# Reshaping a Nanobody Interface on a Bacterial DUF4214 Domain

The target, a DUF4214 domain-containing protein from Bacteria: MKSALDEQIREFSPVDGSFLPLEGYFEEAFSSADPSEYYDAIFNLFERFPDDDGAGVFWSALHGMEAVGGYEEKLLAYFQRYPSEMTRTMLRRIRNSGVKQIGTTTIEGLL

The starting binder, a nanobody of 113 residues: DVQLQASGGGSVQAGGSLRLSCVASQNVSGFDAMGWYRQVPGSQRERVALIYDDEIYYAGSVEGRFTISRDNAKNSIYLQMNNLKPEDSAVYYCRADRVADYWGQGTQVTVSS

A model of the two together, with the target as the first chain:
Amino acid sequence: MKSALDEQIREFSPVDGSFLPLEGYFEEAFSSADPSEYYDAIFNLFERFPDDDGAGVFWSALHGMEAVGGYEEKLLAYFQRYPSEMTRTMLRRIRNSGVKQIGTTTIEGLL
Amino acid sequence: DVQLQASGGGSVQAGGSLRLSCVASQNVSGFDAMGWYRQVPGSQRERVALIYDDEIYYAGSVEGRFTISRDNAKNSIYLQMNNLKPEDSAVYYCRADRVADYWGQGTQVTVSS
């Protein structure tokens, strides 16, 4: 069963072009007992806005996932299905940190 | 830990040029993403330009008129704004990102007709 916060992220659509409400949702998600429960909702959001960084707002979710960890296999799956600016950015940041593979997949080959 | 200082704003007539500067307290070559965003009071902030790795992105409304660049020797990023229009009037914020987001304090650009 998905939480109300999970649904708010999955169903988010900007009013008057504003992504600002997501900052509160991400703050709540990453203050929760298990932030990884929201990873699919966040990656779904990135997929729905594939040429966008939310006027900078999506970076809050990116930093949250990087701080918590455990996102890399999902990141790979979402990127391979439908690349987006944010998922490409996350892969590049992993590569730039010196990591060459996620599971058996070489990151450089994806970029 | 990282501080960004934005400057170069001002008033200019339509058709004019301005160059915005953003000086970082740390080496700018170490950032994955650097960019300029703008906001008109009462409106949504929008991305104007972004350097990400070796790729550069521009908003469609500024493409061909604005150029983002960086100068590692001066720990600076720039936005050269040519052929300015009244709709370019806004507060311009620089942003840099590595481990966390860092934002400048903003610099006002006002373009009169």
């Amino acid at each position: 069963m998905k939480s109300a916060l999970d649904e708010q992220i999955r169903e988010f659509s900007p009013v008057d072009g504003s992504f600002l409400p997501l900052e509160g949702y991400f703050e709540e998600a990453f203050s929760s007992a298990d932030p990884s429960e929201y990873y699919d909702a966040i990656f779904n959001l990135f997929e729905r806005f594939p040429d966008d960084d939310g006027a900078g707002v999506f970076w809050s979710a990116l930093h949250g996932m990087e701080a918590v960890g455990g996102y890399e296999e999902k990141l790979l799956a979402y990127f391979q299905r439908y690349p987006s600016e944010m998922t490409r950015t996350m892969l590049r940041r992993i590569r730039n940190s010196g990591v060459k593979q996620i599971g058996t997949t070489t990151i450089e080959g994806l970029l | 830990d990282v501080q960004l200082q934005a400057s170069g704003g001002g008033s200019v007539q339509a058709g004019g040029s301005l160059r915005l500067s953003c000086v970082a307290s740390q080496n700018v070559s170490g950032f994955d993403a650097m960019g300029w965003y703008r906001q008109v009071p009462g409106s949504q902030r929008e991305r104007v330009a972004l350097i990400y790795d070796d790729e550069i992105y521009y908003a469609g409304s500024v493409e061909g008129r604005f150029t983002i660049s960086r100068d590692n020797a001066k720990n600076s990023i720039y936005l050269q704004m040519n052929n300015l229009k009244p709709e370019d009037s806004a507060v311009y914020y620089c942003r840099a990102d590595r481990v966390a987001d860092y934002w400048g304090q903003g610099t006002q650009v006002t373009v009169s007709s």

## The site on the target

The nanobody sat against a surface made of helices and loops. The helices supplied target residues Val57, Trp59, His63, Glu85, Thr89, Arg92, Arg93, Arg95 and Asn96, and the loops supplied Asp16 to Ser18, Asp51, Asp53, Ala55 and Gly56. The surface was therefore mixed: an aromatic patch at Trp59, a cluster of arginines, and acidic spots at Asp53 and Glu85.

The starting binder met it with charge in many places. In CDR1, Asp32 formed a salt bridge with target Arg93, while Ala33 lay against Trp59. In CDR2, Asp53 and Glu55 paired with target Arg95 and Arg92. In CDR3, Asp97 paired with target Arg93. From the framework, Arg47 reached target Asp53 and Glu85.

Both the structures and the effects on binding described here come from computer prediction, and real binding may differ.

## CDR1 and the base of CDR3

The first mutant carried p.Gly30Ser, in CDR1. Gly30 had no lasting contact with the target. Computed for p.Gly30Ser: essentially unaltered binding to the target, so the parent sequence stayed as it was. Ser30 found no lasting contact either, and a small polar side chain away from the interface probably had little to act on.

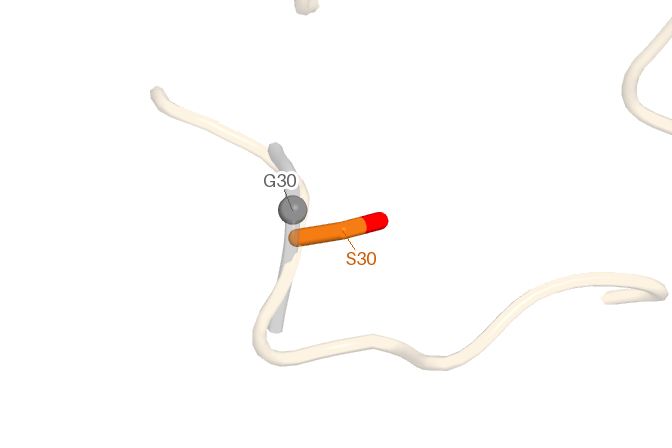
Close-up of p.Gly30Ser, with the old side chain in gray and the new one in orange; no target residue, which would be blue, is close enough to be drawn. Each close-up shows one of several predicted models, with close polar atoms joined by dashes; a bond that most other predictions lack is treated as absent in the text.

The next mutant carried p.Arg95Tyr, in CDR3, where binder Arg95 lay against target Trp59. If this change was made in the binder, predicted binding to the target went down, and the parent sequence was kept. The model could not place Tyr95 reliably. The likely loss was the arginine's cover over Trp59, along with its positive charge.

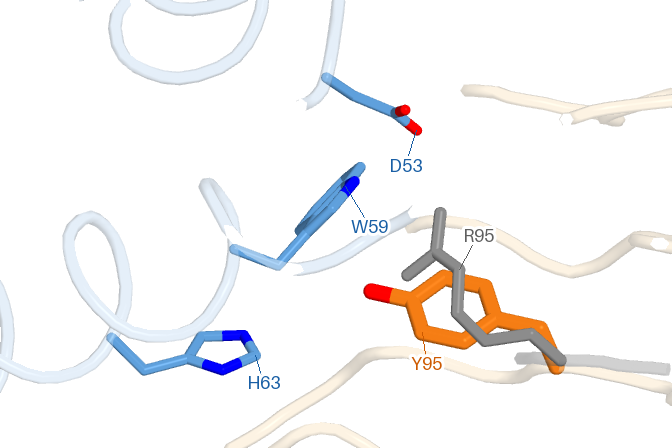
Close-up of p.Arg95Tyr, near target residues Asp53, Trp59 and His63.

## CDR2 along the arginine-bearing helix

In CDR2, p.Tyr52His replaced a tyrosine whose side chain hydrogen-bonded to the backbone of target Thr89 and rested on Thr89 and Arg92. As a variant of the parent sequence, p.Tyr52His was predicted to be a weaker binder of the target, and it was set aside. His52 had no dependable position in the model. A smaller, more polar ring probably could not replace the tyrosine's contacts.

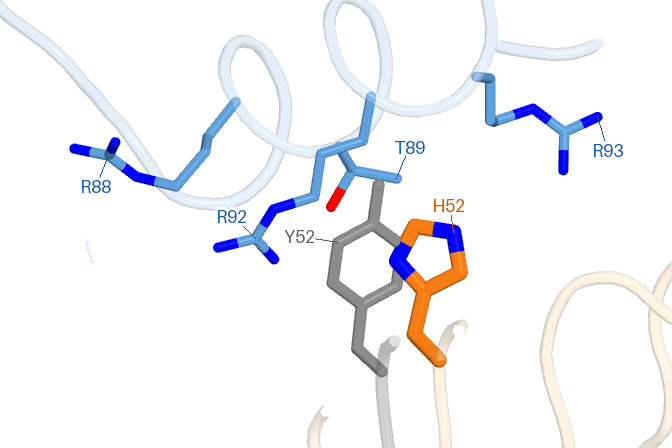
Close-up of p.Tyr52His, near target residues Arg88, Thr89, Arg92 and Arg93.

Further along CDR2, p.Tyr57Lys changed a tyrosine that only grazed target Arg92. The change appeared beneficial to binding in the model, and p.Tyr57Lys was carried forward into the parent sequence. Lys57 lay against target Glu85 and formed a salt bridge with it, although Tyr52 lost its packing on Thr89. The likely reason is charge: a positive side chain suits an acidic neighbor.

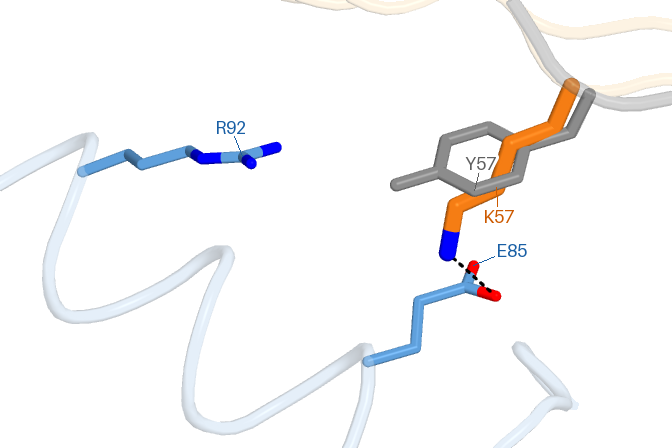
Close-up of p.Tyr57Lys, near target residues Glu85 and Arg92.

The change p.Leu50Pro fell at the start of CDR2, where Leu50 made only slight contact with target Glu85. What p.Leu50Pro did to predicted binding was weaken it severely, and the parent sequence was retained. Pro50 could not be placed with confidence. So large an effect from so small a contact suggests that the rigid proline disturbed the binder's own loop.

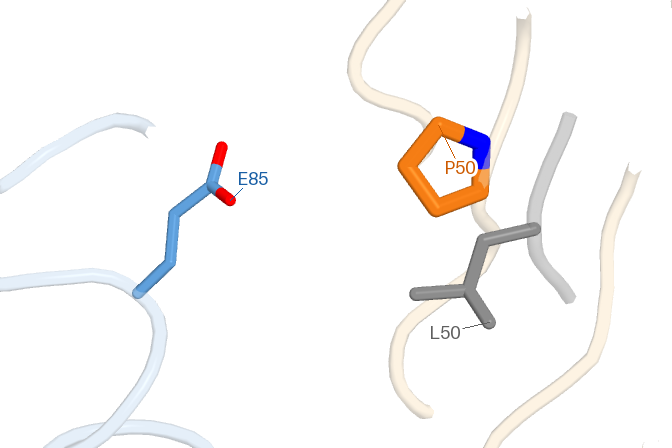
Close-up of p.Leu50Pro, near target residue Glu85.

## CDR3 over Trp59 and His63, with CDR2 alongside

The next mutant, p.Asp97Phe, altered a busy CDR3 residue: Asp97 lay against target Trp59, hydrogen-bonded to His63 and formed a salt bridge with Arg93. Computed for p.Asp97Phe: much weaker binding to the target, so the parent sequence did not change. Phe97 still covered Trp59, and Tyr52 gained contacts with target Glu85 and Thr89. However, the Lys57 salt bridge with Glu85 and the Arg95 packing on Trp59 both disappeared. Phenylalanine has no charge to offer target Arg93, which probably accounts for part of the loss.

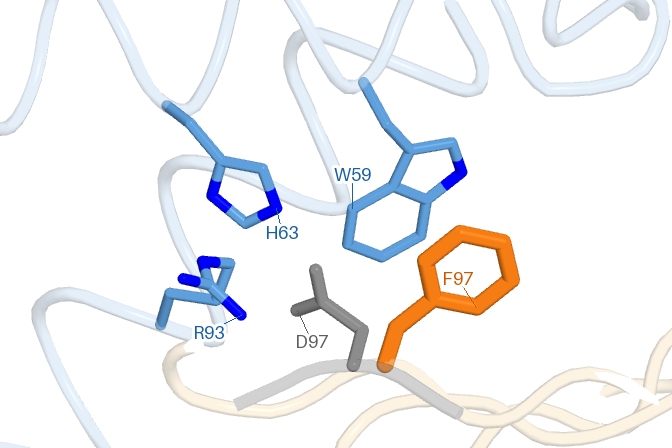
Close-up of p.Asp97Phe, near target residues Trp59, His63 and Arg93.

Position 52 came up again with p.Tyr52Asn. In this parent sequence, Tyr52 rested on target Arg92 alone. If the tyrosine was changed to asparagine, predicted binding stayed about level, and the change was not kept. Asn52 still touched Arg92. Nearby, binder Asp54 gained a salt bridge with Arg92, while Asp53 lost its hydrogen bond to target Asn96 and Tyr37 its packing on Gly56. These shifts may have offset one another.

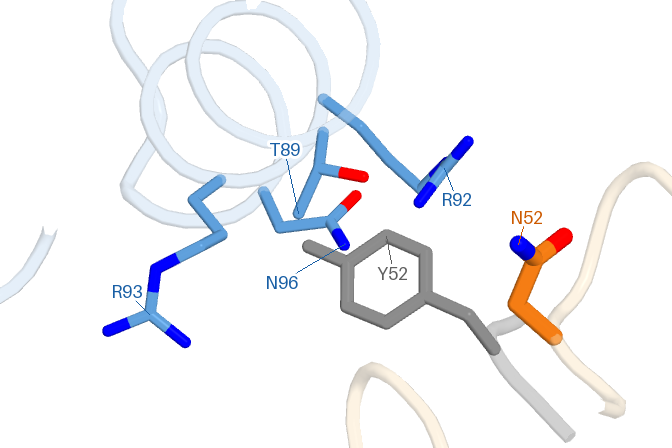
Close-up of p.Tyr52Asn, near target residues Thr89, Arg92, Arg93 and Asn96.

Near the end of CDR3, p.Asp101Glu lengthened an acidic side chain that had only light contact with target Gly56, Trp59, Ser60 and His63. As a variant of the parent sequence, p.Asp101Glu was predicted to be about as effective a binder, and it was not adopted. Glu101 came near target Glu23, a residue of like charge. With the negative charge unchanged and no new favorable partner, little difference would be expected.

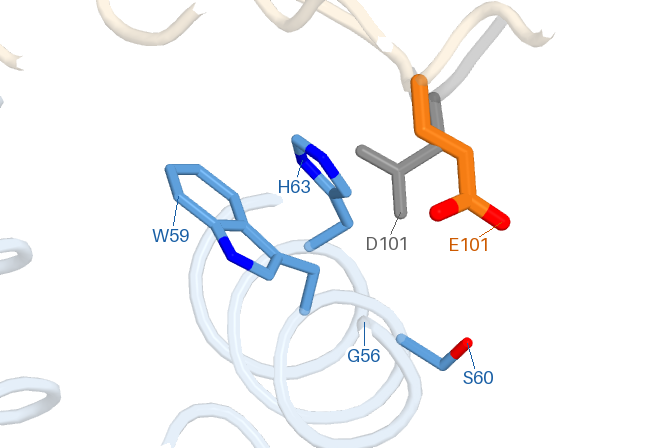
Close-up of p.Asp101Glu, near target residues Gly56, Trp59, Ser60 and His63.

With p.Arg95Asn, the arginine over target Trp59 gave way to a short, neutral side chain. The change appeared detrimental to binding in the model, and the parent sequence stood. Asn95 held no lasting contact. Binder Arg98 gained a salt bridge with target Glu23 and a hydrogen bond to the backbone of Gly56, but Arg45 lost its bond to the backbone of Ala55. The new contacts evidently did not compensate, probably because Trp59 had lost its arginine cover.

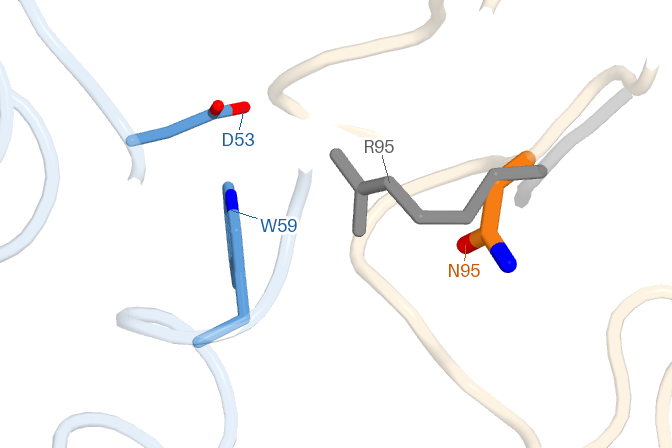
Close-up of p.Arg95Asn, near target residues Asp53 and Trp59.

The change p.Arg95Tyr was then made again, this time with Lys57 present. Arg95 still lay against target Trp59. What p.Arg95Tyr did to predicted binding was weaken it, here by a large margin, and it was not carried forward. Tyr95 again lacked a reliable position. An aromatic ring might seem a natural partner for a tryptophan, but it apparently did not fit here.

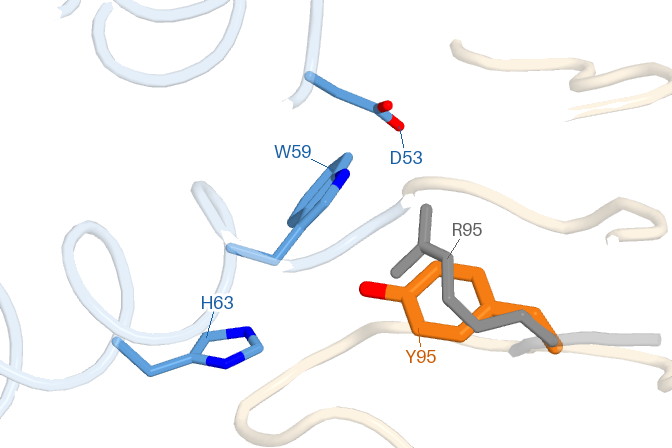
Close-up of p.Arg95Tyr in the parent sequence carrying Lys57, near target residues Asp53, Trp59 and His63.

In CDR2, p.Asp53Glu extended an acidic residue that formed a salt bridge with target Arg95 and a hydrogen bond to Asn96. Computed for p.Asp53Glu: nearly unaltered binding to the target, leaving the parent sequence in place. Glu53 kept both contacts, and Tyr52 regained its packing on Thr89. The shared negative charge is the likely reason so little changed.

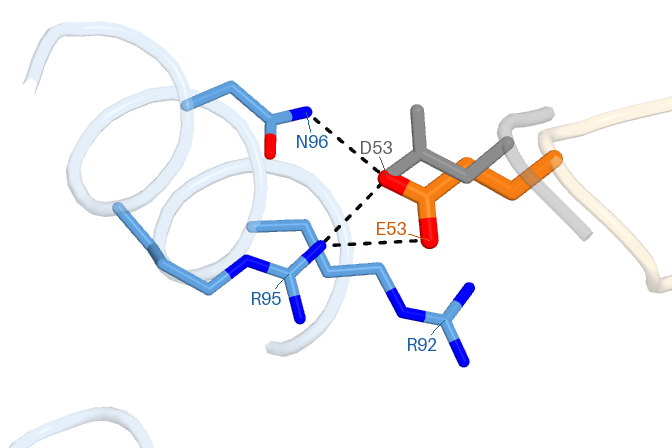
Close-up of p.Asp53Glu, near target residues Arg92, Arg95 and Asn96.

The change p.Asp101Tyr put a large aromatic residue where Asp101 had made only light contact with target Gly56, Trp59, Ser60 and His63. If this change was made, predicted binding went down sharply, and the parent sequence was kept. Tyr101 did gain a hydrogen bond to Ser60 and packing on His63. Yet Arg45 lost its bond to the backbone of Ala55, and Asp53 its bond to Asn96. The tyrosine's bulk may have pushed its surroundings out of place.

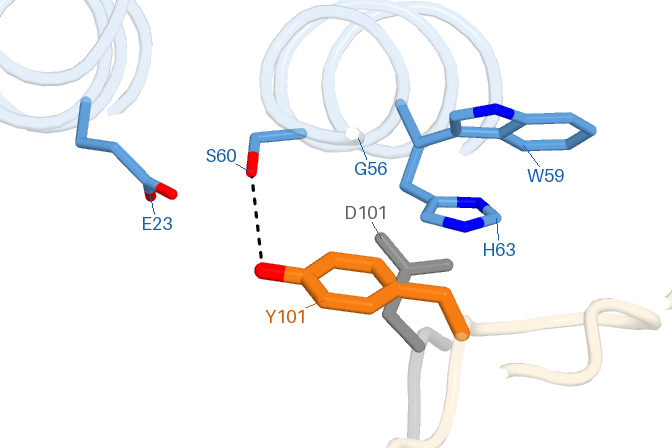
Close-up of p.Asp101Tyr, near target residues Glu23, Gly56, Trp59, Ser60 and His63.

Another change at the Trp59 contact, p.Arg95Gln, swapped the arginine for a polar but uncharged side chain. As a variant of the parent sequence, p.Arg95Gln was predicted to be a far weaker binder, and it was dropped. Gln95 made no lasting contact, and renewed packing of Tyr52 on Thr89 did not make up for that. Polarity without arginine's charge and length was probably not enough.

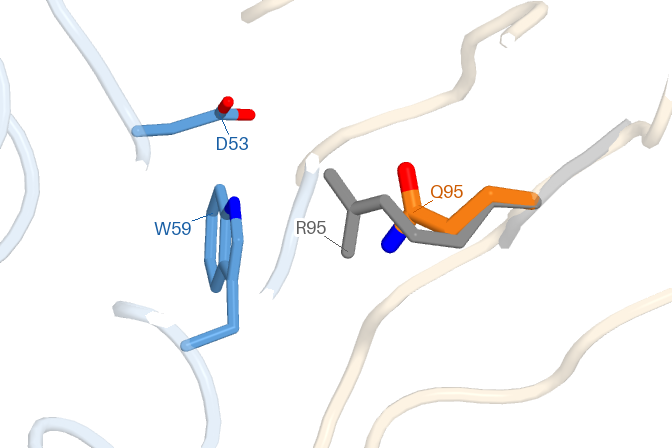
Close-up of p.Arg95Gln, near target residues Asp53 and Trp59.

## The center of CDR2 and the far side of CDR3

The mutant p.Tyr52Leu replaced the tyrosine resting on target Arg92 with a smaller, nonpolar residue. The change appeared beneficial to binding in the model, and p.Tyr52Leu joined p.Tyr57Lys in the parent sequence. Leu52 turned to target Trp59 and Glu85, although Tyr37 lost its packing on Gly56 and Asp53 its hydrogen bond to Asn96. A nonpolar side chain against the tryptophan is the likely advantage.

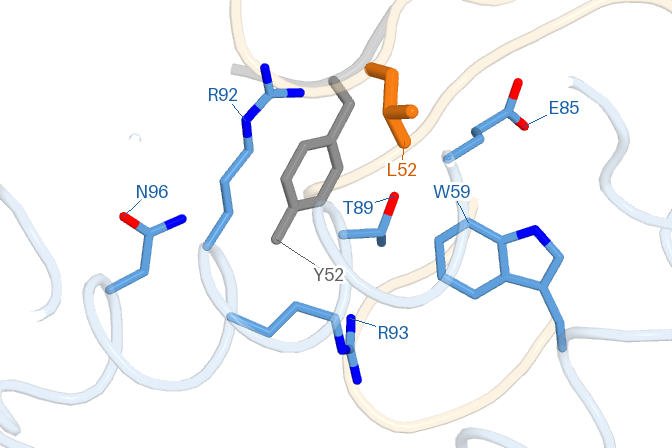
Close-up of p.Tyr52Leu, near target residues Trp59, Glu85, Thr89, Arg92, Arg93 and Asn96.

In CDR3, p.Val99Leu enlarged a residue whose backbone hydrogen-bonded to target His63. What p.Val99Leu did to predicted binding was leave it much as it was, and the change was not retained. The backbone bond persisted. Binder Arg95 gained a salt bridge with target Asp53, and Asp97 gained packing on His63, but neither brought a clear benefit. One nonpolar side chain had simply replaced another.

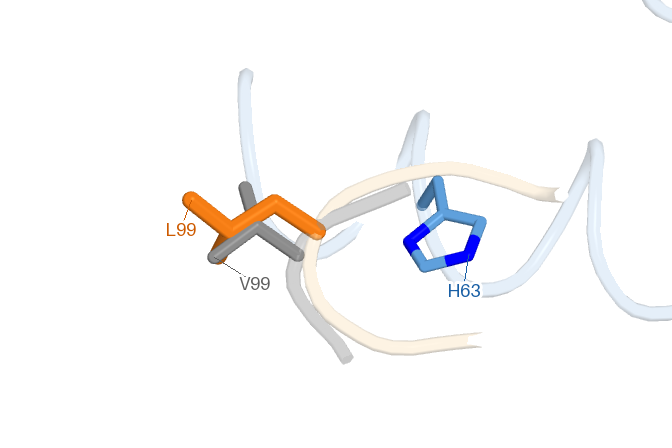
Close-up of p.Val99Leu, near target residue His63.

The change p.Arg95Val tested a nonpolar residue in place of the arginine over target Trp59. Computed for p.Arg95Val: weaker binding to the target, so the parent sequence remained. Val95 had no lasting contact, though Tyr37 recovered its packing on Gly56. Valine was probably too short to cover the tryptophan, and it carried no charge.

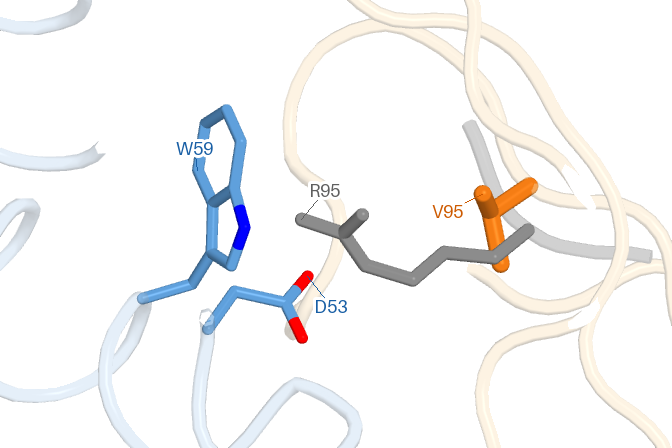
Close-up of p.Arg95Val, near target residues Asp53 and Trp59.

Next came p.Arg98Ser, at a CDR3 residue whose backbone hydrogen-bonded to target Arg93. If the arginine was changed to serine, predicted binding stayed roughly put, and the parent sequence was unchanged. Ser98 kept the backbone bond, and Asp97 gained packing on His63. Because the bond did not come from the side chain, losing the arginine's side chain probably cost little.

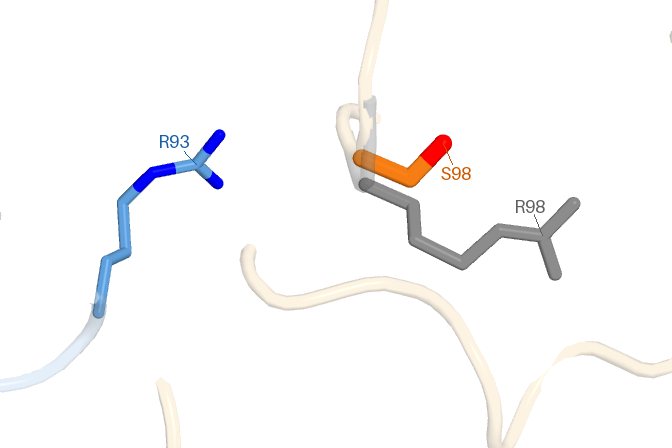
Close-up of p.Arg98Ser, near target residue Arg93.

The mutant p.Asp101Ser placed a small, uncharged residue where Asp101 had lightly touched target Gly56, Trp59 and His63. As a variant of the parent sequence, p.Asp101Ser was predicted to be a stronger binder of the target, and it was carried forward. Ser101 itself still made only light contact with Trp59 and His63. Binder Arg95 gained a salt bridge with target Asp53, while Val99 lost its backbone bond to His63. Losing a negative charge without adding bulk may have helped, but the contacts do not settle the matter.

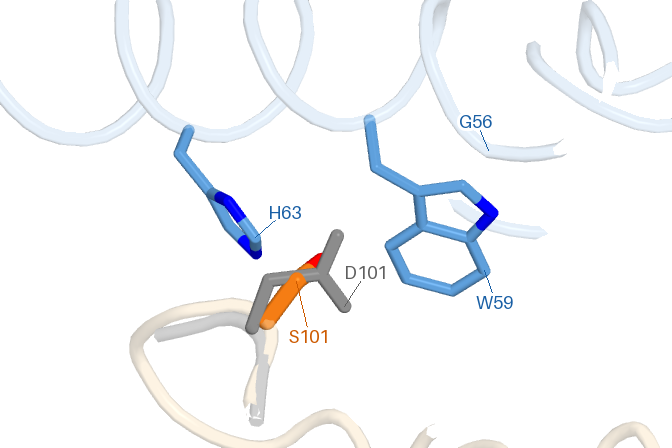
Close-up of p.Asp101Ser, near target residues Gly56, Trp59 and His63.

## The resulting interface

The best design overall was the last parent sequence, p.Tyr57Lys/p.Tyr52Leu/p.Asp101Ser, predicted to bind far better than the starting nanobody: DVQLQASGGGSVQAGGSLRLSCVASQNVSGFDAMGWYRQVPGSQRERVALILDDEIKYAGSVEGRFTISRDNAKNSIYLQMNNLKPEDSAVYYCRADRVASYWGQGTQVTVSS

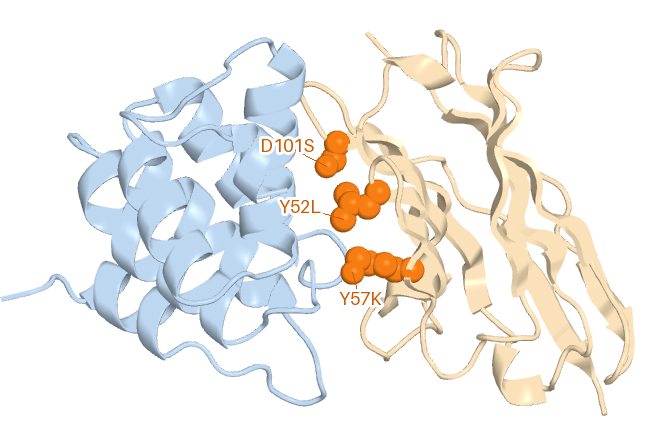
The whole final complex, with the target in pale blue, the binder in pale orange, and the side chains that differ from the start shown as orange spheres.

## What this target wants from a binder

The predictions favor a binder that matches charge with charge around a nonpolar center. Arginine at position 95 was the clearest requirement: tyrosine, asparagine, glutamine and valine were all predicted to be worse, and none kept a dependable contact with target Trp59. Asp97 also looked valuable, since it served Trp59, His63 and Arg93 together, though phenylalanine was the only alternative tried.

In CDR2, a positive residue at position 57 suited target Glu85. An acid at position 53 suited target Arg95, and aspartate and glutamate served about equally. At position 52, leucine against Trp59 was favored, asparagine merely matched tyrosine, and histidine did worse. Proline at position 50 is best avoided.

Position 101 seemed to want something small and uncharged. Serine helped, glutamate changed little, and bulky tyrosine did great harm despite making new contacts. Positions 30, 98 and 99 tolerated the single change tried at each. Asp32, Glu55, Arg45 and Arg47 held polar or charged contacts in the final model but were never varied, so keeping them is a sensible default rather than a tested lesson.